An isoleucine projects from a helix of a ferritin family protein from Laceyella putida, offering a binder a hydrophobic foothold among tyrosines and charged side chains. This protein is the target, and the starting design is a helical minibinder of 93 residues. All structures and binding effects described here are computed, not measured.

Target sequence: MYAWTYQSNRAYMYKDLNKFLQDLLKAASGEAQAIDFYTRVVQIAPTDKARRDFQHALEDEKEHYQSFTNLYTSLTGKRAPVPPFQPVQFKDYANAVEKAVEDELEAYEMYRDMYLSTSDPVARDILLKGFTDEGEHAIRFTYQRALL

Starting binder: DDEEDLMSEEEVFEEVDEAFEEAENPVDAFVSLVKIILRIIVQYRDKGMSKYRARQLLSIVMSALRQVVGDDPELRRLYRLLRRLLRELFRNR

The isoleucine is target Ile139, and binder helices 2 and 4 both pack against it. Each variant is built from and compared with the baseline, the best design so far. All substitutions are in the binder.

The first variant combines Val34Phe and Arg45Tyr in helix 2, where Val34 touches target Tyr108 and Ile139 and Arg45 rests on target Ala146. Predicted affinity falls sharply, and no reliable bound arrangement emerges. Either aromatic ring may be too bulky for its place.

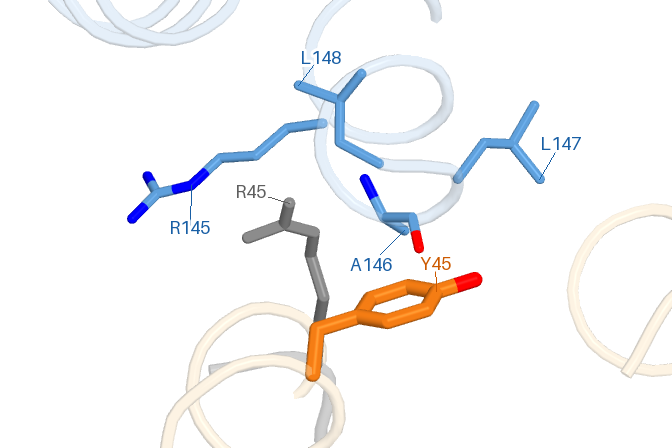
Arg45Tyr is overlaid on the baseline pose near target Arg145 and Ala146, with the old side chain gray, the new one orange and target residues blue. In every panel, a dashed line is a polar contact in that particular model; only those that persist from model to model count as bonds in the text.

In helix 4, Leu78Glu replaces a leucine lying against target Thr132, Gly135 and Glu136, while Leu89His replaces one against target Tyr143. Predicted binding is greatly reduced. The binder cannot be placed with confidence, plausibly because polar groups replace hydrophobic packing at both sites.

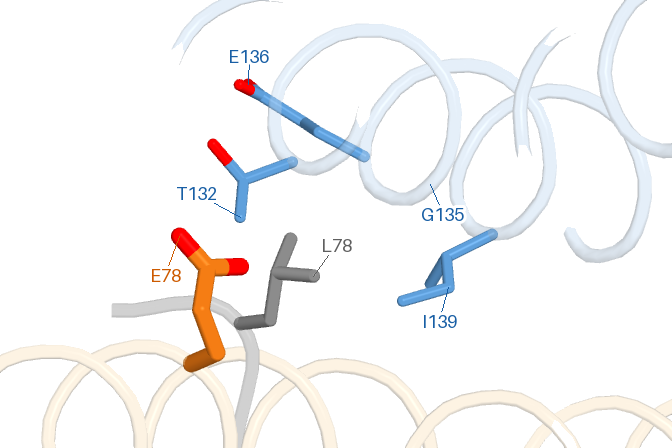
Leu78Glu is overlaid on the baseline pose beside target Thr132, Gly135 and Glu136.

Leu78Asp alters the same leucine, together with Gln43Glu in helix 2 and Tyr52Arg in helix 3, where neither original residue has a lasting target contact. Predicted affinity rises substantially, and all three substitutions enter the baseline. Asp78 still touches target Thr132 and Glu136, while binder Asp72 gains target Leu128, binder Leu75 gains target Thr132, and binder Leu38 leaves target Leu105. These contacts do not readily explain the gain, since Asp78 and Glu136 should repel, and no single substitution can take the credit.

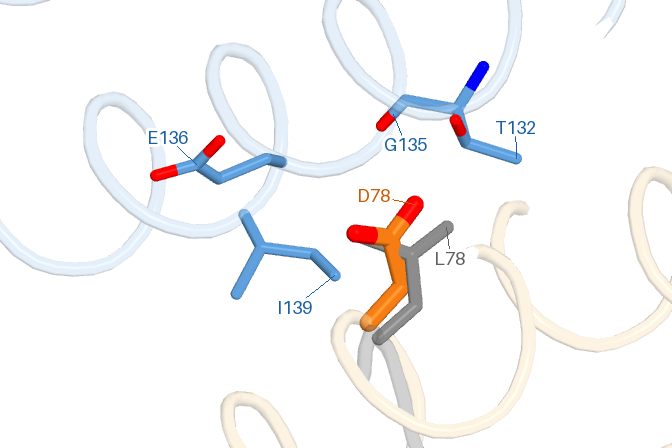
Leu78Asp is shown with target Thr132, Gly135, Glu136 and Ile139.

The next variant pairs Arg87Asp, at a helix 4 position with no persistent target partner, with Leu89Phe, at the contact with target Tyr143. The result is a large fall in predicted affinity. Phe89 meets target Ala146 and Leu147 instead, and the binder shifts, separating its Asn25 from target Leu116 and its Val27 from target Phe131. A larger ring at one end of the interface may dislodge the other end.

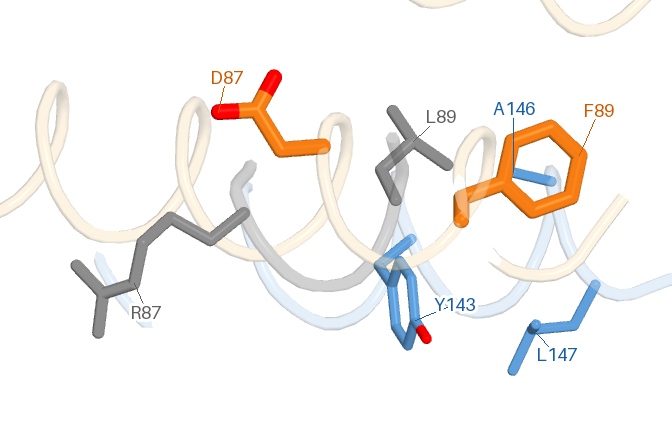
Leu89Phe and Arg87Asp appear with target Tyr143, Ala146 and Leu147.

Val27Thr, Glu74Phe and Leu85Ile span both binding helices. Val27 in helix 2 touches target Phe131; in helix 4, Glu74 touches target Lys129 and Thr132 near the like charge of Asp133, and Leu85 touches target Ile139 and Tyr143. Predicted binding is essentially unchanged, so the baseline stays. In a shifted pose, Thr27 hydrogen-bonds to target Arg112, Phe74 covers target Leu128, Phe131 and Thr132, and Ile85 keeps the leucine's partners. The new interactions may offset the loss of binder Asp28's salt bridge to Arg112.

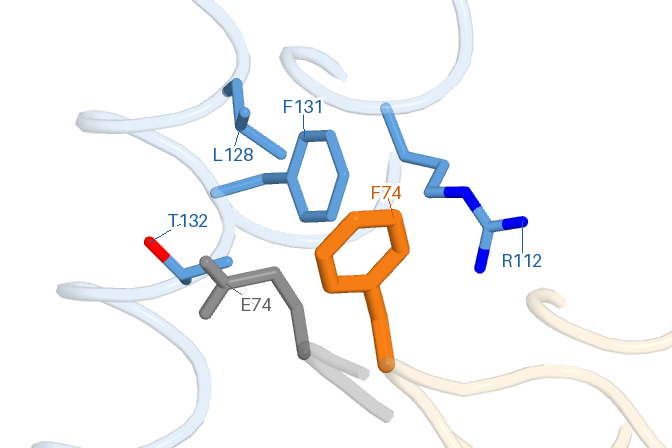
Glu74Phe is shown near target Leu128, Phe131 and Thr132, with the old binder overlaid on the new pose.

Glu74Asp shortens the acid beside target Lys129 and Thr132, while Glu88Arg and Leu89Arg replace helix 4 neighbors of target Tyr143. Predicted affinity falls. Asp74 touches target Phe131 and Thr132, Arg88 only grazes Tyr143, and Arg89 hydrogen-bonds to the backbone of target Ala146. That bond apparently cannot repay the lost tyrosine packing and a shift that breaks binder Asp28's salt bridge.

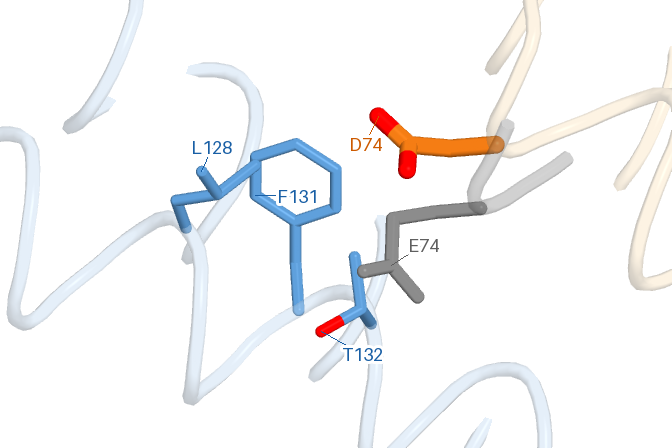
Glu74Asp is shown near target Leu128, Phe131 and Thr132, with the old binder overlaid on the new pose.

Glu74Asp returns with Phe30Leu and Arg77Leu. Phe30 in helix 2 just brushes target Tyr108, whereas Arg77 in helix 4 forms salt bridges with target Asp133 and Glu136 and a hydrogen bond to the Thr132 backbone. Predicted binding is much reduced, with no dependable pose. Leucine can make none of arginine's polar interactions, which makes Arg77Leu the likeliest cause.

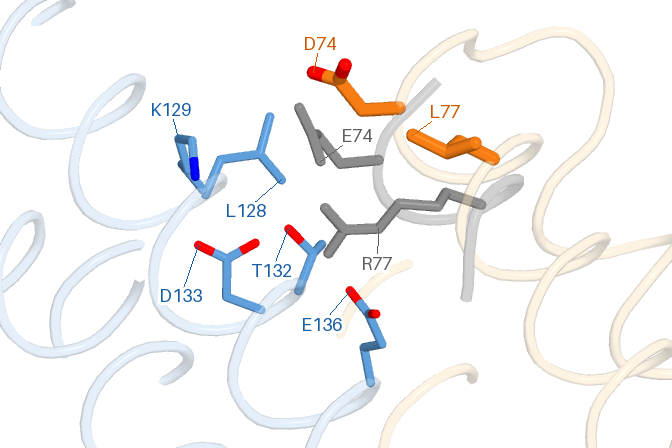
Arg77Leu and Glu74Asp appear with target Lys129, Thr132, Asp133 and Glu136.

Leu6Thr, in a loop, and Leu58Phe, in helix 3, replace residues that make no consistent contact with the target. Predicted binding is improved, and both are carried forward. Neither new residue engages the target, although binder Asn92 gains a hydrogen bond to target Tyr143. The effect is presumably indirect, perhaps an adjustment of the binder's own fold.

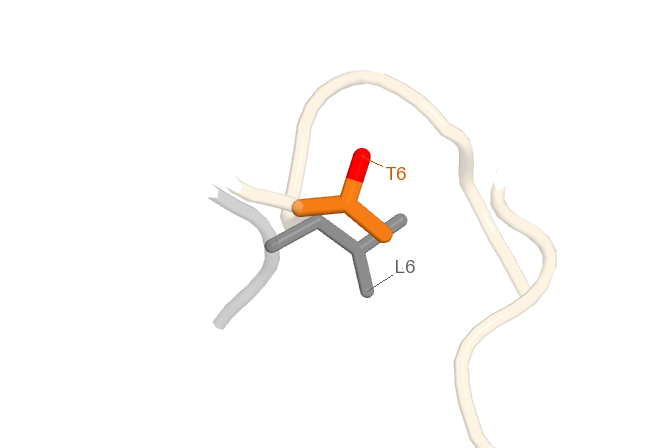
Leu6Thr is shown with no target residue near enough to draw.

Val34Ile, Leu82Met and Leu89Phe exchange one hydrophobic side chain for another. Val34 lies against target Tyr108 and Ile139, Leu82 in helix 4 against Ile139, and Leu89 against target Tyr143. Predicted affinity drops steeply. The binder shifts: Ile34 trades Tyr108 for target Leu105, Met82 adds target Thr142, and Phe89 moves to target Ala146, while binder Asn25 and Val27 leave target Leu116. Shape seems to matter as well as hydrophobicity.

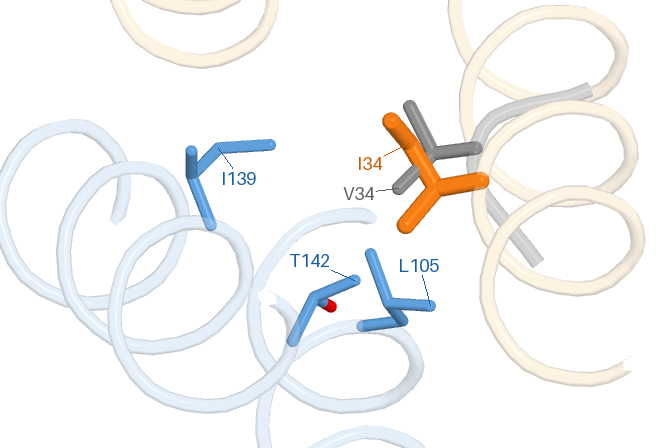
Val34Ile is shown near target Leu105, Ile139 and Thr142, with the old binder overlaid on the new pose.

Leu82Met and Leu89Phe next change those contacts with target Ile139 and Tyr143 while leaving binder Val34 intact. Again predicted binding is greatly reduced, this time without a trustworthy pose. The pair therefore suffices for a large loss, though this does not show that Val34Ile is harmless.

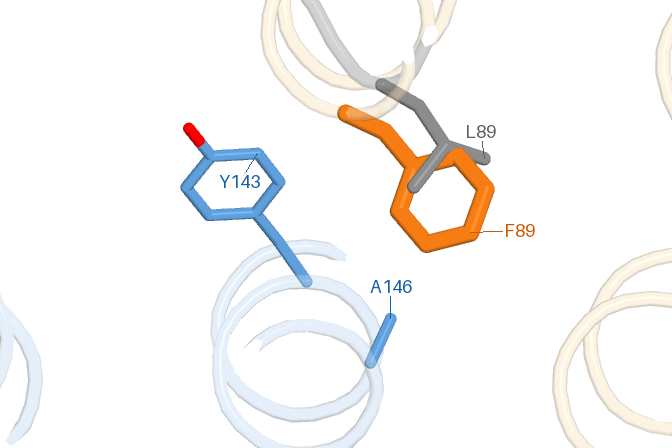
Leu89Phe appears with target Tyr143 and Ala146.

Glu74Gln removes the charge beside target Lys129 and Asp133, and Leu82Val shortens a side chain touching target Ile139. Predicted affinity falls far below the baseline, and the binder's placement is uncertain. Valine may fail to reach Ile139, and it also favors helices less than leucine does.

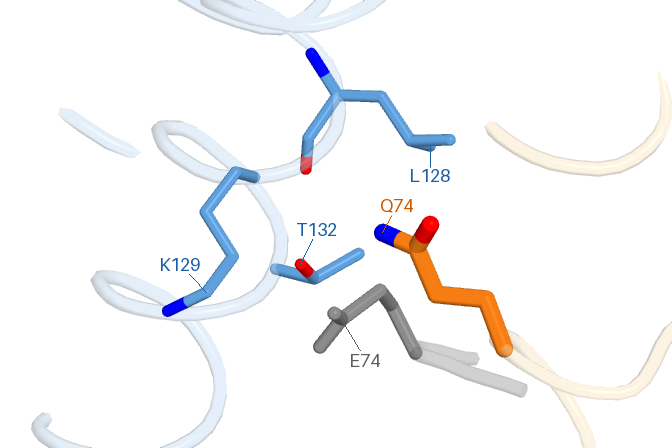
Glu74Gln is overlaid on the baseline pose near target Leu128, Lys129 and Thr132.

Glu74Thr, Leu81Glu and Leu85Pro all lie in helix 4. Glu74 touches target Lys129 and Thr132, Leu81 target Glu136, Ile139 and Arg140, and Leu85 target Tyr143. A severe reduction in predicted binding follows, and no clear pose remains. Proline probably distorts the helix, while Glu81 would put an acid beside both Glu136 and the nonpolar Ile139.

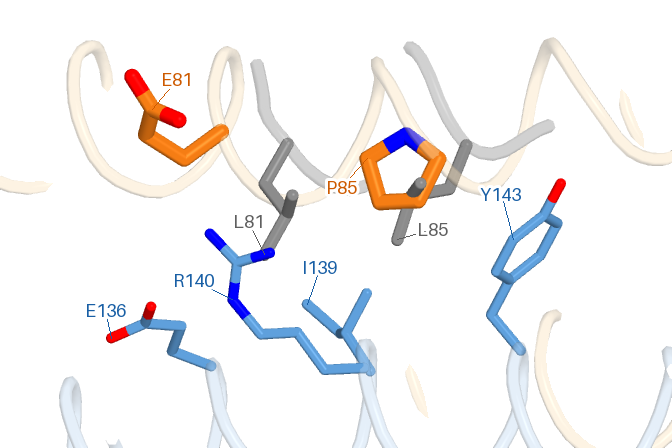
Leu81Glu and Leu85Pro are overlaid on the baseline pose near target Glu136, Ile139, Arg140 and Tyr143.

Val27Thr now accompanies Arg55Ala. In this baseline Val27 nestles against target Tyr115, Leu116 and Phe131, while Arg55 in helix 3 has no regular target partner. Predicted binding is reduced. The binder shifts, Thr27 moves to target Tyr108, Glu109 and Arg112, and its hydrogen bond to Arg112 again coincides with the loss of binder Asp28's salt bridge. The earlier Thr27 variant may have been compensated by its other substitutions, or Arg55Ala may carry its own cost.

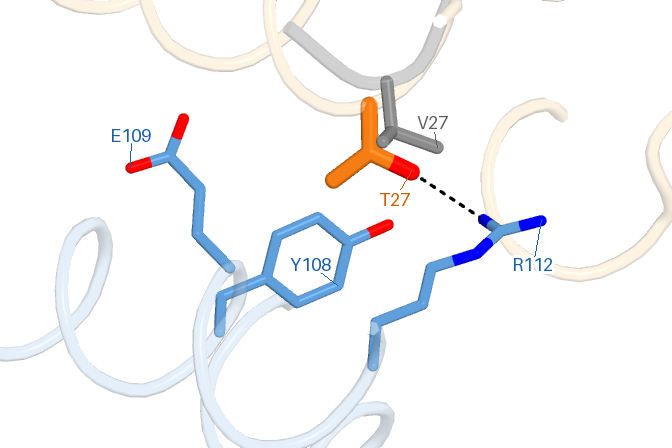
Val27Thr is shown near target Tyr108, Glu109 and Arg112, with the old binder overlaid on the new pose.

Val27Phe enlarges the residue on that same hydrophobic patch, and Arg45Leu replaces an arginine that hydrogen-bonds to the backbone of target Ala146. Predicted affinity falls sharply, leaving no convincing pose. Crowding at one end of helix 2 and a lost hydrogen bond at the other could both contribute.

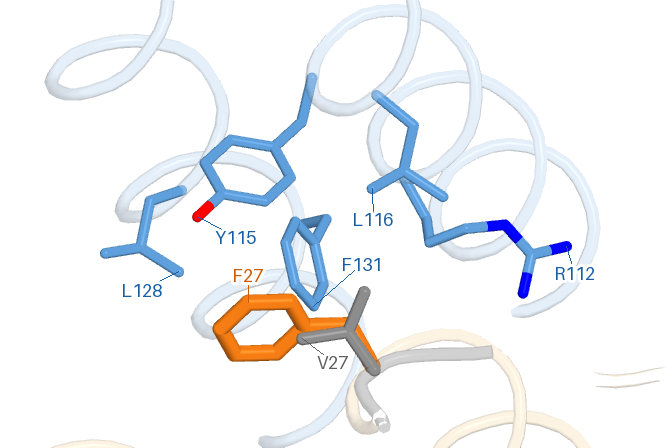
Val27Phe is overlaid on the baseline pose near target Tyr115, Leu116 and Phe131.

Val27Ile adds a carbon to the valine facing target Tyr115, Leu116 and Phe131, and Glu74His replaces the acid touching target Lys129 and Thr132. Predicted affinity holds about level, and neither substitution is kept. Ile27 retains Tyr115 and Phe131 but exchanges Leu116 for target Arg112, while His74 keeps the glutamate's packing partners. Largely preserved packing probably explains the similar outcome.

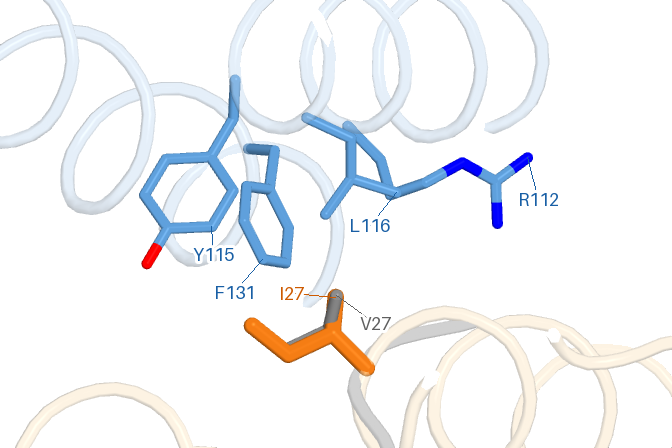
Val27Ile appears with target Arg112, Tyr115, Leu116 and Phe131.

The best design overall carries Leu6Thr, Gln43Glu, Tyr52Arg, Leu58Phe and Leu78Asp. Its interface is confidently modelled, and its predicted binding is greatly improved over the start.

Final binder: DDEEDTMSEEEVFEEVDEAFEEAENPVDAFVSLVKIILRIIVEYRDKGMSKRRARQLFSIVMSALRQVVGDDPELRRDYRLLRRLLRELFRNR

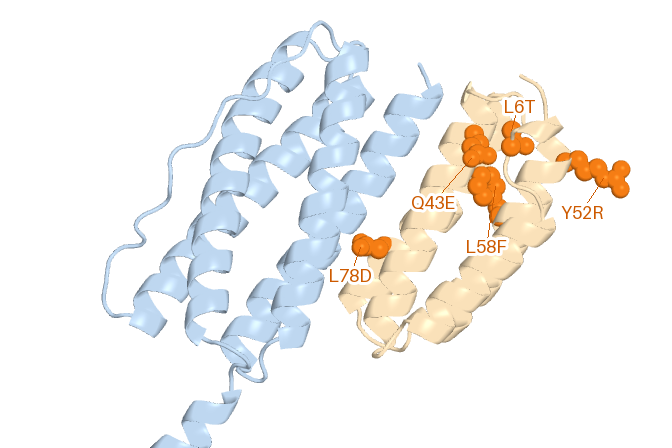
The final complex shows the target in pale blue and the binder in pale orange, with side chains that differ from the start as orange spheres.

The predictions favor a binder with an aliphatic face: Val34, Leu38, Leu81 and Leu82 around target Ile139, Leu85 and Leu89 on target Tyr143, and valine or isoleucine at position 27 against target Tyr115 and Phe131. Salt bridges border this face, joining binder Asp28, Lys35 and Asp46 to target Arg112, Glu109 and Arg145, respectively, and binder Arg77 to target Asp133 and Glu136. In the combinations tried, binder position 78 accepts aspartate and position 74 accepts phenylalanine or histidine, and changes outside the interface can help.

The predictions disfavor variants that replace binder Arg45, Arg77, Leu82 or Leu89, enlarge Val34, put a ring at position 27, or introduce an acid at 81 with a proline at 85. Because these substitutions always come in groups, each warning is an inference. The most repeated concerns Leu89: every variant that gives up this leucine on target Tyr143 has lower predicted affinity.